Client: My target is a DinB superfamily protein from Bacteroidota. The site is a mostly helical face with an adjoining loop, and my binder is a nanobody.

Target: MKEPQRILELFEDLYNGEPWLDITLFGTLQNITAEAAAEKKYPNRNSIWEITNHLILWRLSVLDRVKGHVIESPETNYFYPIEDTSPKAWAKTIDNLEYSEKEWMEFLNGLPPKKLDDVYINNGLTNYEHIHGIIQHDAYHLGQIVLLSKHSY

Starting binder: EVQLQASGGGFVQPGGSLRLSCAASGYTISTLTMGWFRQAPGKEREFVSAIDSDGDGTTYYADSVKGRFTISRDNSKNTVYLQMNSLRAEDTATYYCAPVFIVSGRVIYGFYSYWGQGTQVTVSS

Modelled complex:
Amino acid sequence: MKEPQRILELFEDLYNGEPWLDITLFGTLQNITAEAAAEKKYPNRNSIWEITNHLILWRLSVLDRVKGHVIESPETNYFYPIEDTSPKAWAKTIDNLEYSEKEWMEFLNGLPPKKLDDVYINNGLTNYEHIHGIIQHDAYHLGQIVLLSKHSY
Amino acid sequence: EVQLQASGGGFVQPGGSLRLSCAASGYTISTLTMGWFRQAPGKEREFVSAIDSDGDGTTYYADSVKGRFTISRDNSKNTVYLQMNSLRAEDTATYYCAPVFIVSGRVIYGFYSYWGQGTQVTVSS
């Protein structure tokens, strides 16, 4: 099995498959209501919804990097307040996450192994490091989302 | 590969009209918020208009095009349109369509991986 295919399987497993850590990003978020996602349990901490948009936008931004585009990091770090807290808006956020996953799977499925060594000019990191970085980023924030969803303890 | 195709550009006199189309093959865009962008030679890409994925879809416009441009979509045809009226010389650019993300009323854009070749609009006497 080629290395891009191994990475694809790990990336997809954490999203909605069978990851080593036994929970998935998509499965966790599907069990969260719009109200729960919007809740600011701590005044100076991001909500589940804000974290979810942050994940989506970084996934799309890093996809541009690994495709060879230079893209500026936003001053906001892709954290924006949630103004429409309706269930319809939450479902749209989940659709955007699904879109980001489909684009990542298409990219990884077509990625030649030697392209993993390509370097992003702005930070000197390889495509390999960026792609694994997204998997790490997903796992990091998944942990935050799980904690926020169970705060009632 | 991304297969968004923008078409309908051309040469037009000031005050004229054009209708651009954005169609996808190989995947559905009806569930996405879609946008139009433009880039003139030597200038940065700029946002023109966006339409939400809903059937009645909320629309967004850059101030420079409000009242002159109308975005619409036909989900049955997997297509987004931009009707451009009262065209001006400063509307001359290559026009692109791409998915966009609306967060807190902001249009988050600039992801190259979704943009196709675009269609040229030239407004000139």

Consultant: The structures and binding changes I describe are all predictions, not measurements. Numbering runs sequentially along each chain, with no antibody scheme. Initially, the binder's CDR3 loop lays F101, I108 and F111 on a hydrophobic patch around target L57 and L60, while CDR1 and CDR2 meet the helix bearing target K88, K92 and Y99. Each step makes swaps in the best binder so far, the template.

Client: Do S104G and Y112R make this a better binder?

Consultant: No, predicted binding is about the same. In CDR3, glycine gives up the serine's hydrogen bond to the backbone of target P81. Arginine, like the tyrosine, touches target H69 and bonds to target D64 through its own backbone, which may explain the tolerance. The template stays.

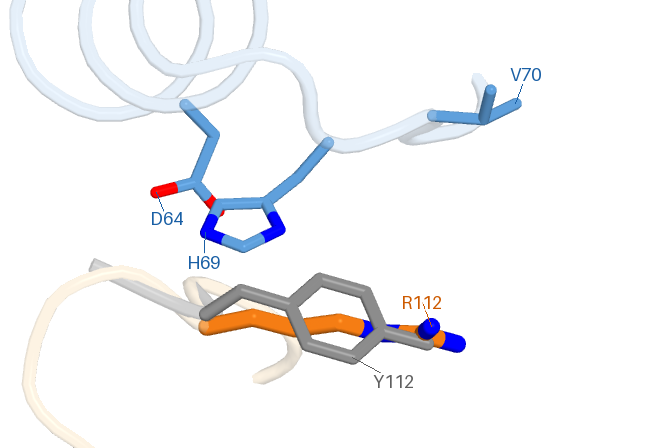
Y112R beside target D64, H69 and V70, with the old side chain gray, the new one orange and target residues blue. These views use one predicted model apiece and draw its polar contacts as dashes; a bond that most other predictions lack is treated as absent in the text.

Client: Would you keep or drop S104I with F111V?

Consultant: Drop it; predicted binding suffers badly. Binder F111 spreads across target L57, L60, S61, D64 and I71. Valine is probably too short to do that, and isoleucine lacks the hydrogen-bonding hydroxyl of binder S104. The variant cannot be placed reliably, so both explanations are inferences.

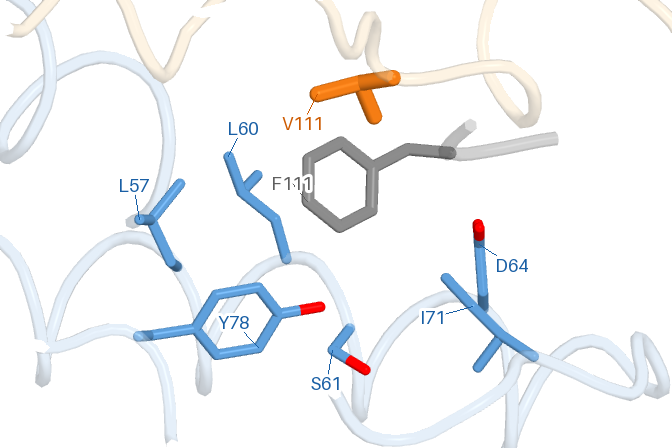
F111V laid onto the earlier design's pose, near target L57, L60, S61 and I71.

Client: Is it correct that G110A with Y112S outperforms the template?

Consultant: No, modelled performance is on par. Binder position 110 only grazes the target either way. Serine at 112 loses the contact with target H69 but still hydrogen-bonds to target D64, suggesting the ring is dispensable. Neither swap is adopted here.

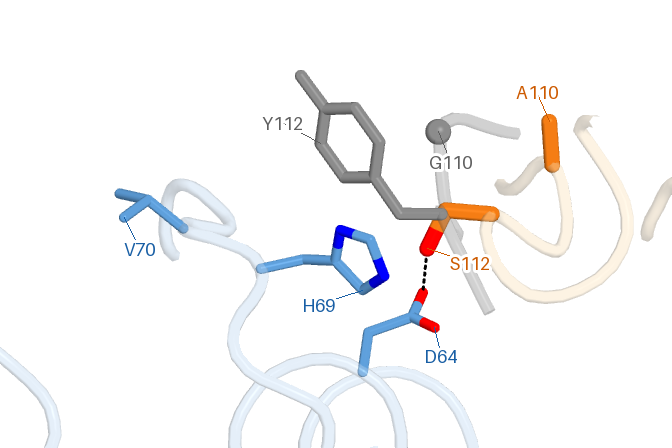
Y112S and G110A beside target D64, H69 and V70.

Client: Does pairing D54R with Y112S improve the binder?

Consultant: Yes, it is predicted to. In CDR2, aspartate forms a salt bridge with target K88; the longer, positive arginine instead lies along target A91 and K92 and pairs with D95. Binder S112 now only brushes the target, and binder T31 and S53 lose their hydrogen bonds to target K92. The new salt bridge is a plausible cause, though D54R is never tried alone. Both swaps enter the template.

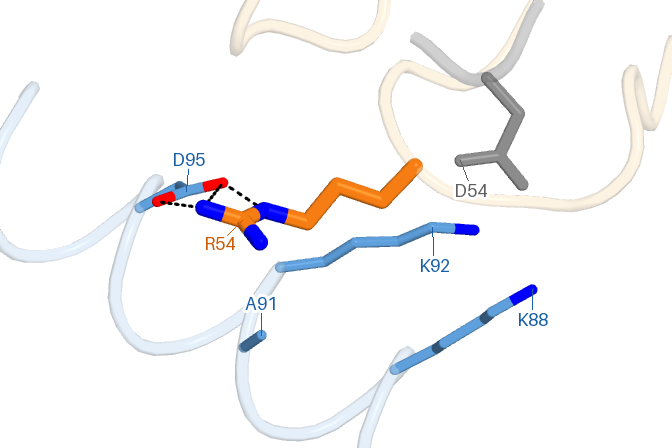
D54R among target K88, A91, K92 and D95.

Client: Would you keep V103I with Y109K?

Consultant: Keep it; computed binding improves greatly. In the template, binder V103 touches target Y80, and isoleucine, one carbon larger, also reaches target N53. Neither residue at binder position 109 holds a steady contact here. Binder F111 gains target S61, I71 and Y78, while binder Y114 leaves target Y99 and E103. CDR3 may be seating better as a whole. Both swaps carry forward.

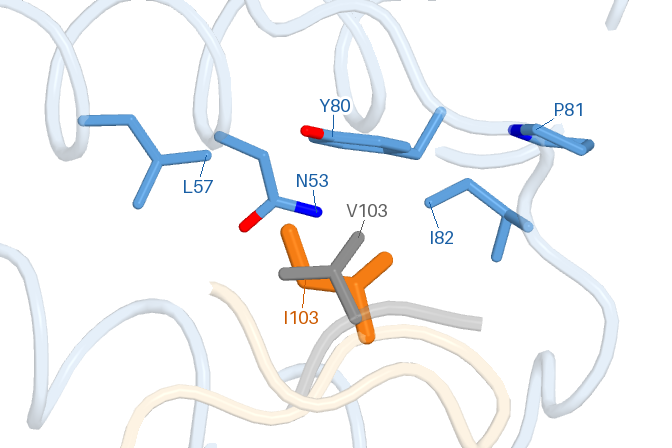
V103I near target N53, L57 and Y80.

Client: Is it fair to say L32D with F101W beats the template?

Consultant: No, it is predicted to underperform by a wide margin. In CDR1, aspartate replaces leucine's nonpolar contact with target Y99 by a hydrogen bond. Binder F101 touches target L60, N96 and Y99, whereas tryptophan lies on L57, L60 and S61. The pose shifts, and binder Y27 loses target Y99 and K102. Either the added charge or the bulkier ring could be responsible.

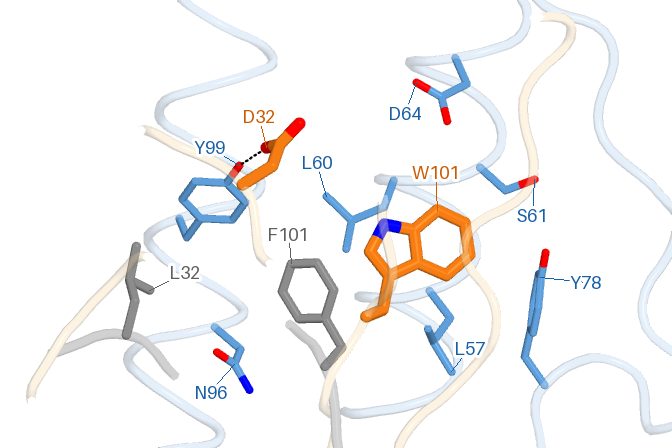
F101W and L32D with target L57, L60, S61, N96 and Y99.

Client: Do T31W and Y114R make a better binder?

Consultant: No, a worse one by prediction. Tryptophan extends the threonine's contact with target D95 to E98, Y99 and K102. Arginine trades the tyrosine's contact with target K67 for salt bridges to target E103 and E106. However, binder Y27 comes off target Y99 and K102, so the new contacts may displace more useful ones.

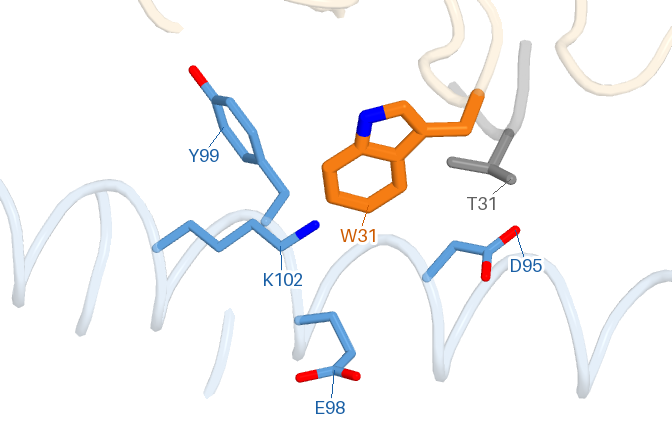
T31W against target D95, E98, Y99 and K102.

Client: S104N with G110A: keep or drop?

Consultant: Keep it; expected binding improves. Serine hydrogen-bonds to the backbone of target P81, while asparagine's longer amide reaches the backbones of both P81 and E83, a plausible fit for an exposed loop. Alanine has no lasting contact, though an indirect contribution is possible. Elsewhere, binder V2 gains target Y99, and binder F101 exchanges target L60 and Y99 for N53. Both swaps join the template.

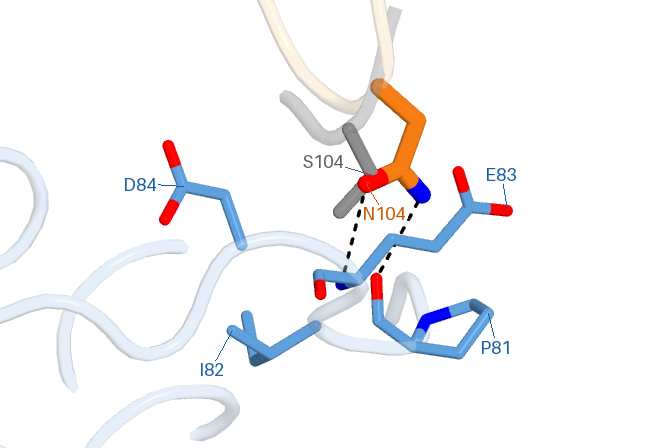
S104N alongside target P81, I82, E83 and D84.

Client: Is it correct that F101A with N104L outperforms this template?

Consultant: No, it falls far short in the predictions, with no dependable bound arrangement. Alanine removes the ring that rests on target N53, I56, L57 and N96, and leucine's side chain cannot hydrogen-bond to the target loop. Two anchors probably go at once.

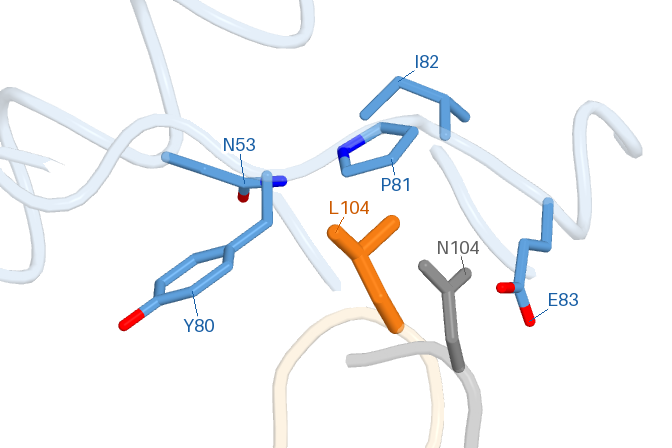
N104L near target Y80, P81 and E83.

Client: Do F101L and N104H improve binding?

Consultant: No, modelled binding is worse. Leucine retains target I56 and L57 but misses N53 and N96. Histidine keeps the bond to the backbone of target P81 but not that of E83. Each seems to do only part of its predecessor's job.

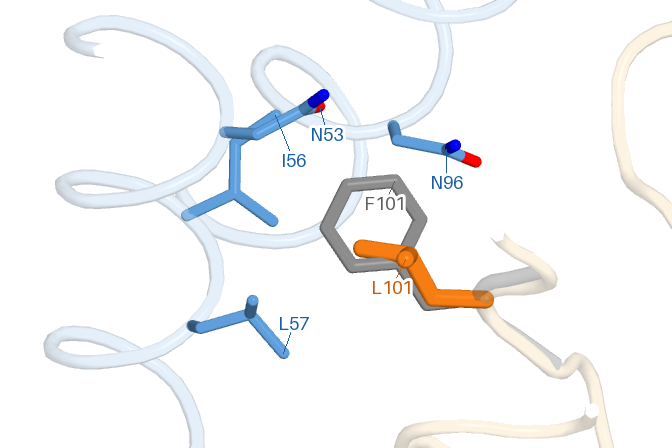
F101L among target N53, I56, L57 and N96.

Client: Would you keep L32K with R106K?

Consultant: Drop it; predicted binding falls sharply. Lysine at 32 still touches target Y99, but brings a charge where leucine is nonpolar, which may be costly. Binder position 106 has no stable contact before or after. Binder V2, in the framework, also loses its hold on target Y99, K102 and E106.

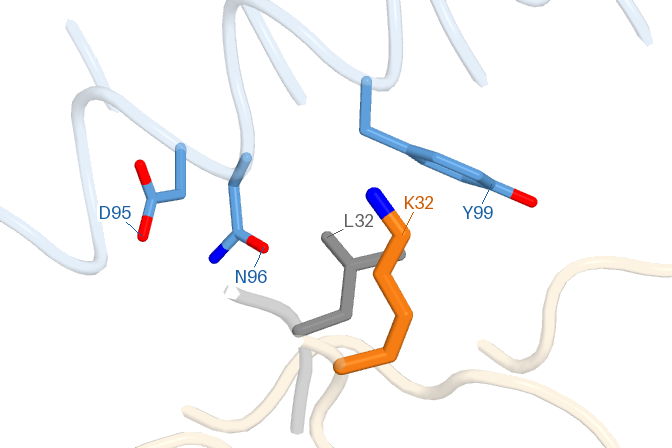
L32K beside target D95, N96 and Y99.

Client: Can I say L32W with R54P outperforms the template?

Consultant: No, it is computed to do far worse. Tryptophan stays on target Y99, but proline forfeits the arginine's contacts with target A91 and K92 and its salt bridge to D95. Binder V2 again comes away. The lost charge pair, a constrained CDR2 or crowding in CDR1 could each contribute.

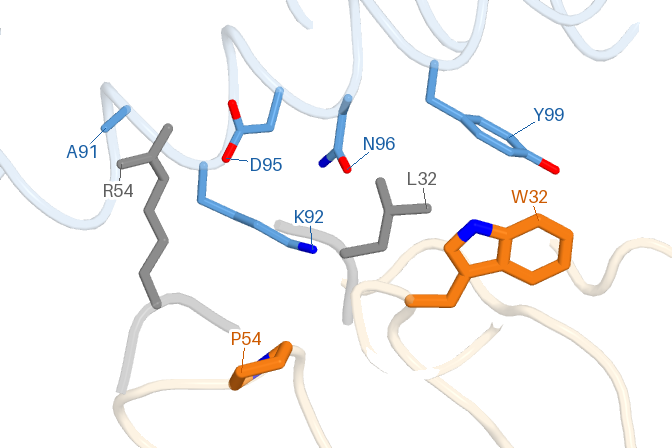
L32W and R54P with target A91, K92, D95 and Y99.

Client: Do Y27W and K109Y give a better binder?

Consultant: No, a worse one is predicted. In the current template, binder K109 does engage, running along target L57, L60 and S61 to a salt bridge with D64. Tyrosine preserves that packing but offers hydrogen bonds in place of the charge pair, perhaps a poor trade. Tryptophan at 27 keeps target Y99 and K102, while binder V2 loses target K102 and E106, so either swap may matter.

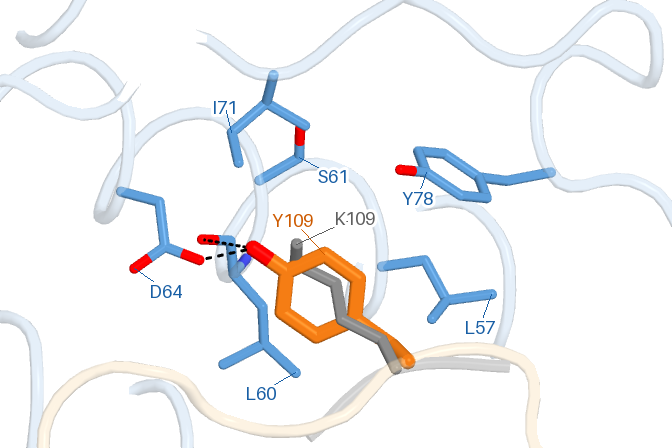
K109Y beside target L57, L60, S61 and D64.

Client: Keep or drop T31N with I108L?

Consultant: Drop it; modelled binding suffers. Asparagine touches target D95 as threonine does. Binder I108 meets target L57, Y78 and Y80, whereas leucine misses Y78. That hints that where a side chain branches matters here, even at equal size.

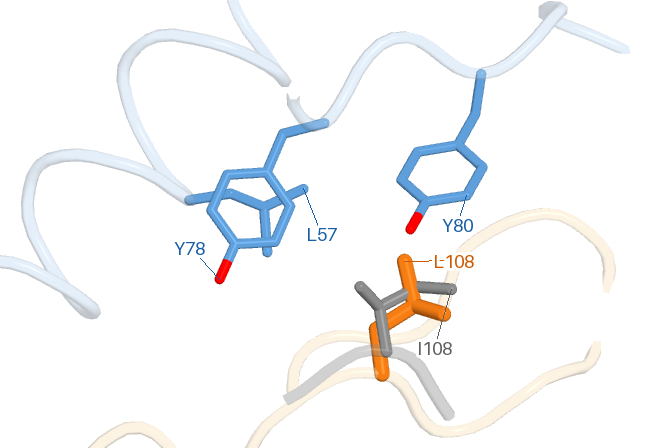
I108L against target L57, Y78 and Y80.

Client: Is it correct that D52G with I108P beats the template?

Consultant: No, expected binding is much weaker. Glycine removes a CDR2 salt bridge to target K92. Proline abandons target L57 and Y78 and only skims Y80. Both swaps also change backbone flexibility, which may unsettle the loops.

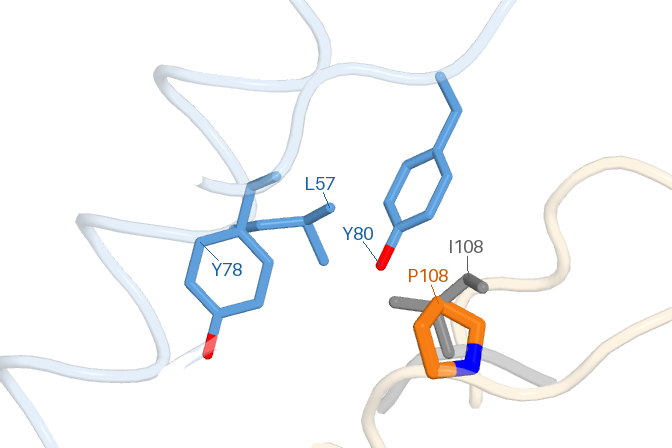
I108P near target L57, Y78 and Y80.

Client: Do S53P and S113Y make it a better binder?

Consultant: No, a far worse one in the predictions. Proline sits more fully on target K92 than serine does, but may distort CDR2. Tyrosine leans on target K67 without the hydrogen bond that binder S113 supplies. Binder V2 also loses target Y99, K102 and E106, suggesting effects beyond the swapped positions.

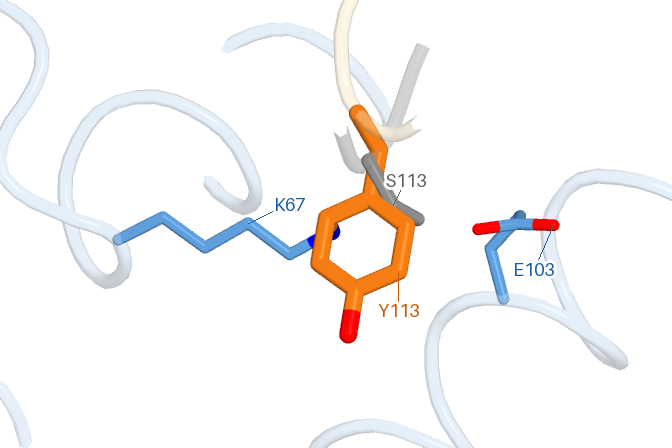
S113Y beside target K67 and E103.

Client: Would you keep G26E with S113P?

Consultant: Drop it; computed binding suffers greatly. Binder G26 grazes target K102, and glutamate finds no steady partner. Proline at 113 touches target H69 and gives up the bond to target K67, while binder D56 loses its salt bridge to target K92. Those polar losses may explain the decline.

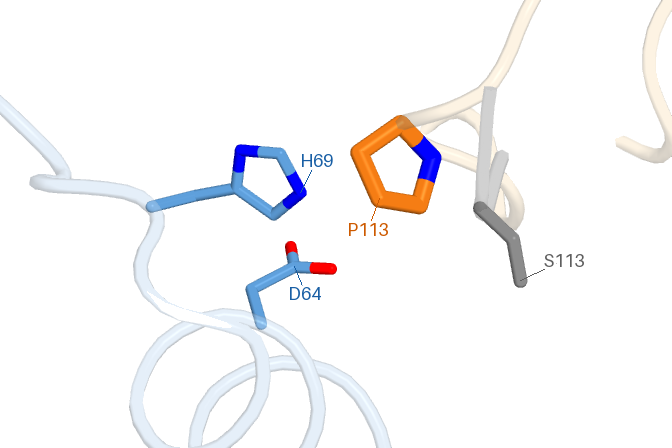
S113P near target D64 and H69, with the old binder laid onto the new pose.

Client: Which design comes out best overall?

Consultant: The one carrying D54R, V103I, S104N, Y109K, G110A and Y112S. It is predicted to bind far better than the start, with a confidently modelled interface.

Final binder: EVQLQASGGGFVQPGGSLRLSCAASGYTISTLTMGWFRQAPGKEREFVSAIDSRGDGTTYYADSVKGRFTISRDNSKNTVYLQMNSLRAEDTATYYCAPVFIINGRVIKAFSSYWGQGTQVTVSS

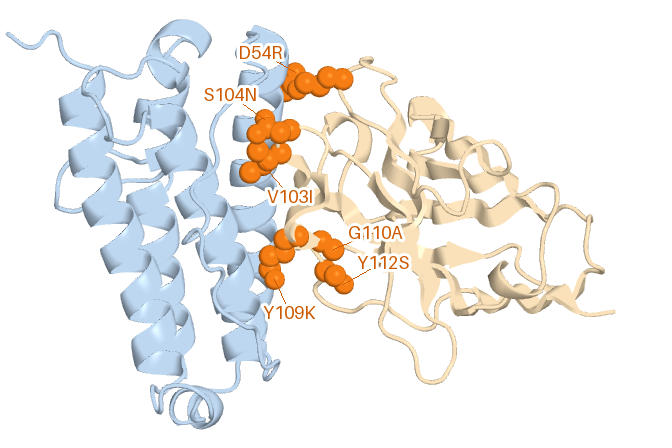
The final complex, with the target pale blue, the binder pale orange and side chains that differ from the start as orange spheres.

Client: So what does this target want from a binder?

Consultant: Because the swaps come in pairs, preferences at single positions are inferences. In CDR3, the predictions favor closely fitted hydrophobic side chains: phenylalanines at 101 and 111 over the patch around target L57, L60 and N96, and isoleucines at 103 and 108 against target Y80. Around these they favor matched polar groups, with binder N104 bonding to the backbone of target P81 and E83, binder K109 pairing with target D64, and binder S113 bonding to target K67.

In CDR2, they favor complementary charges: arginine at 54 for target D95, and aspartates at 52 and 56 for target K92. Target Y99 appears best served by nonpolar and aromatic neighbors, including binder V2, Y27 and L32. Binder positions 110 and 112 seem more forgiving.

They argue against shrinking either phenylalanine, enlarging binder F101, putting charge or bulk at binder position 32, and introducing proline at binder positions 53, 54, 108 or 113. Extra contacts alone do not ensure better predicted binding, especially when existing ones are displaced.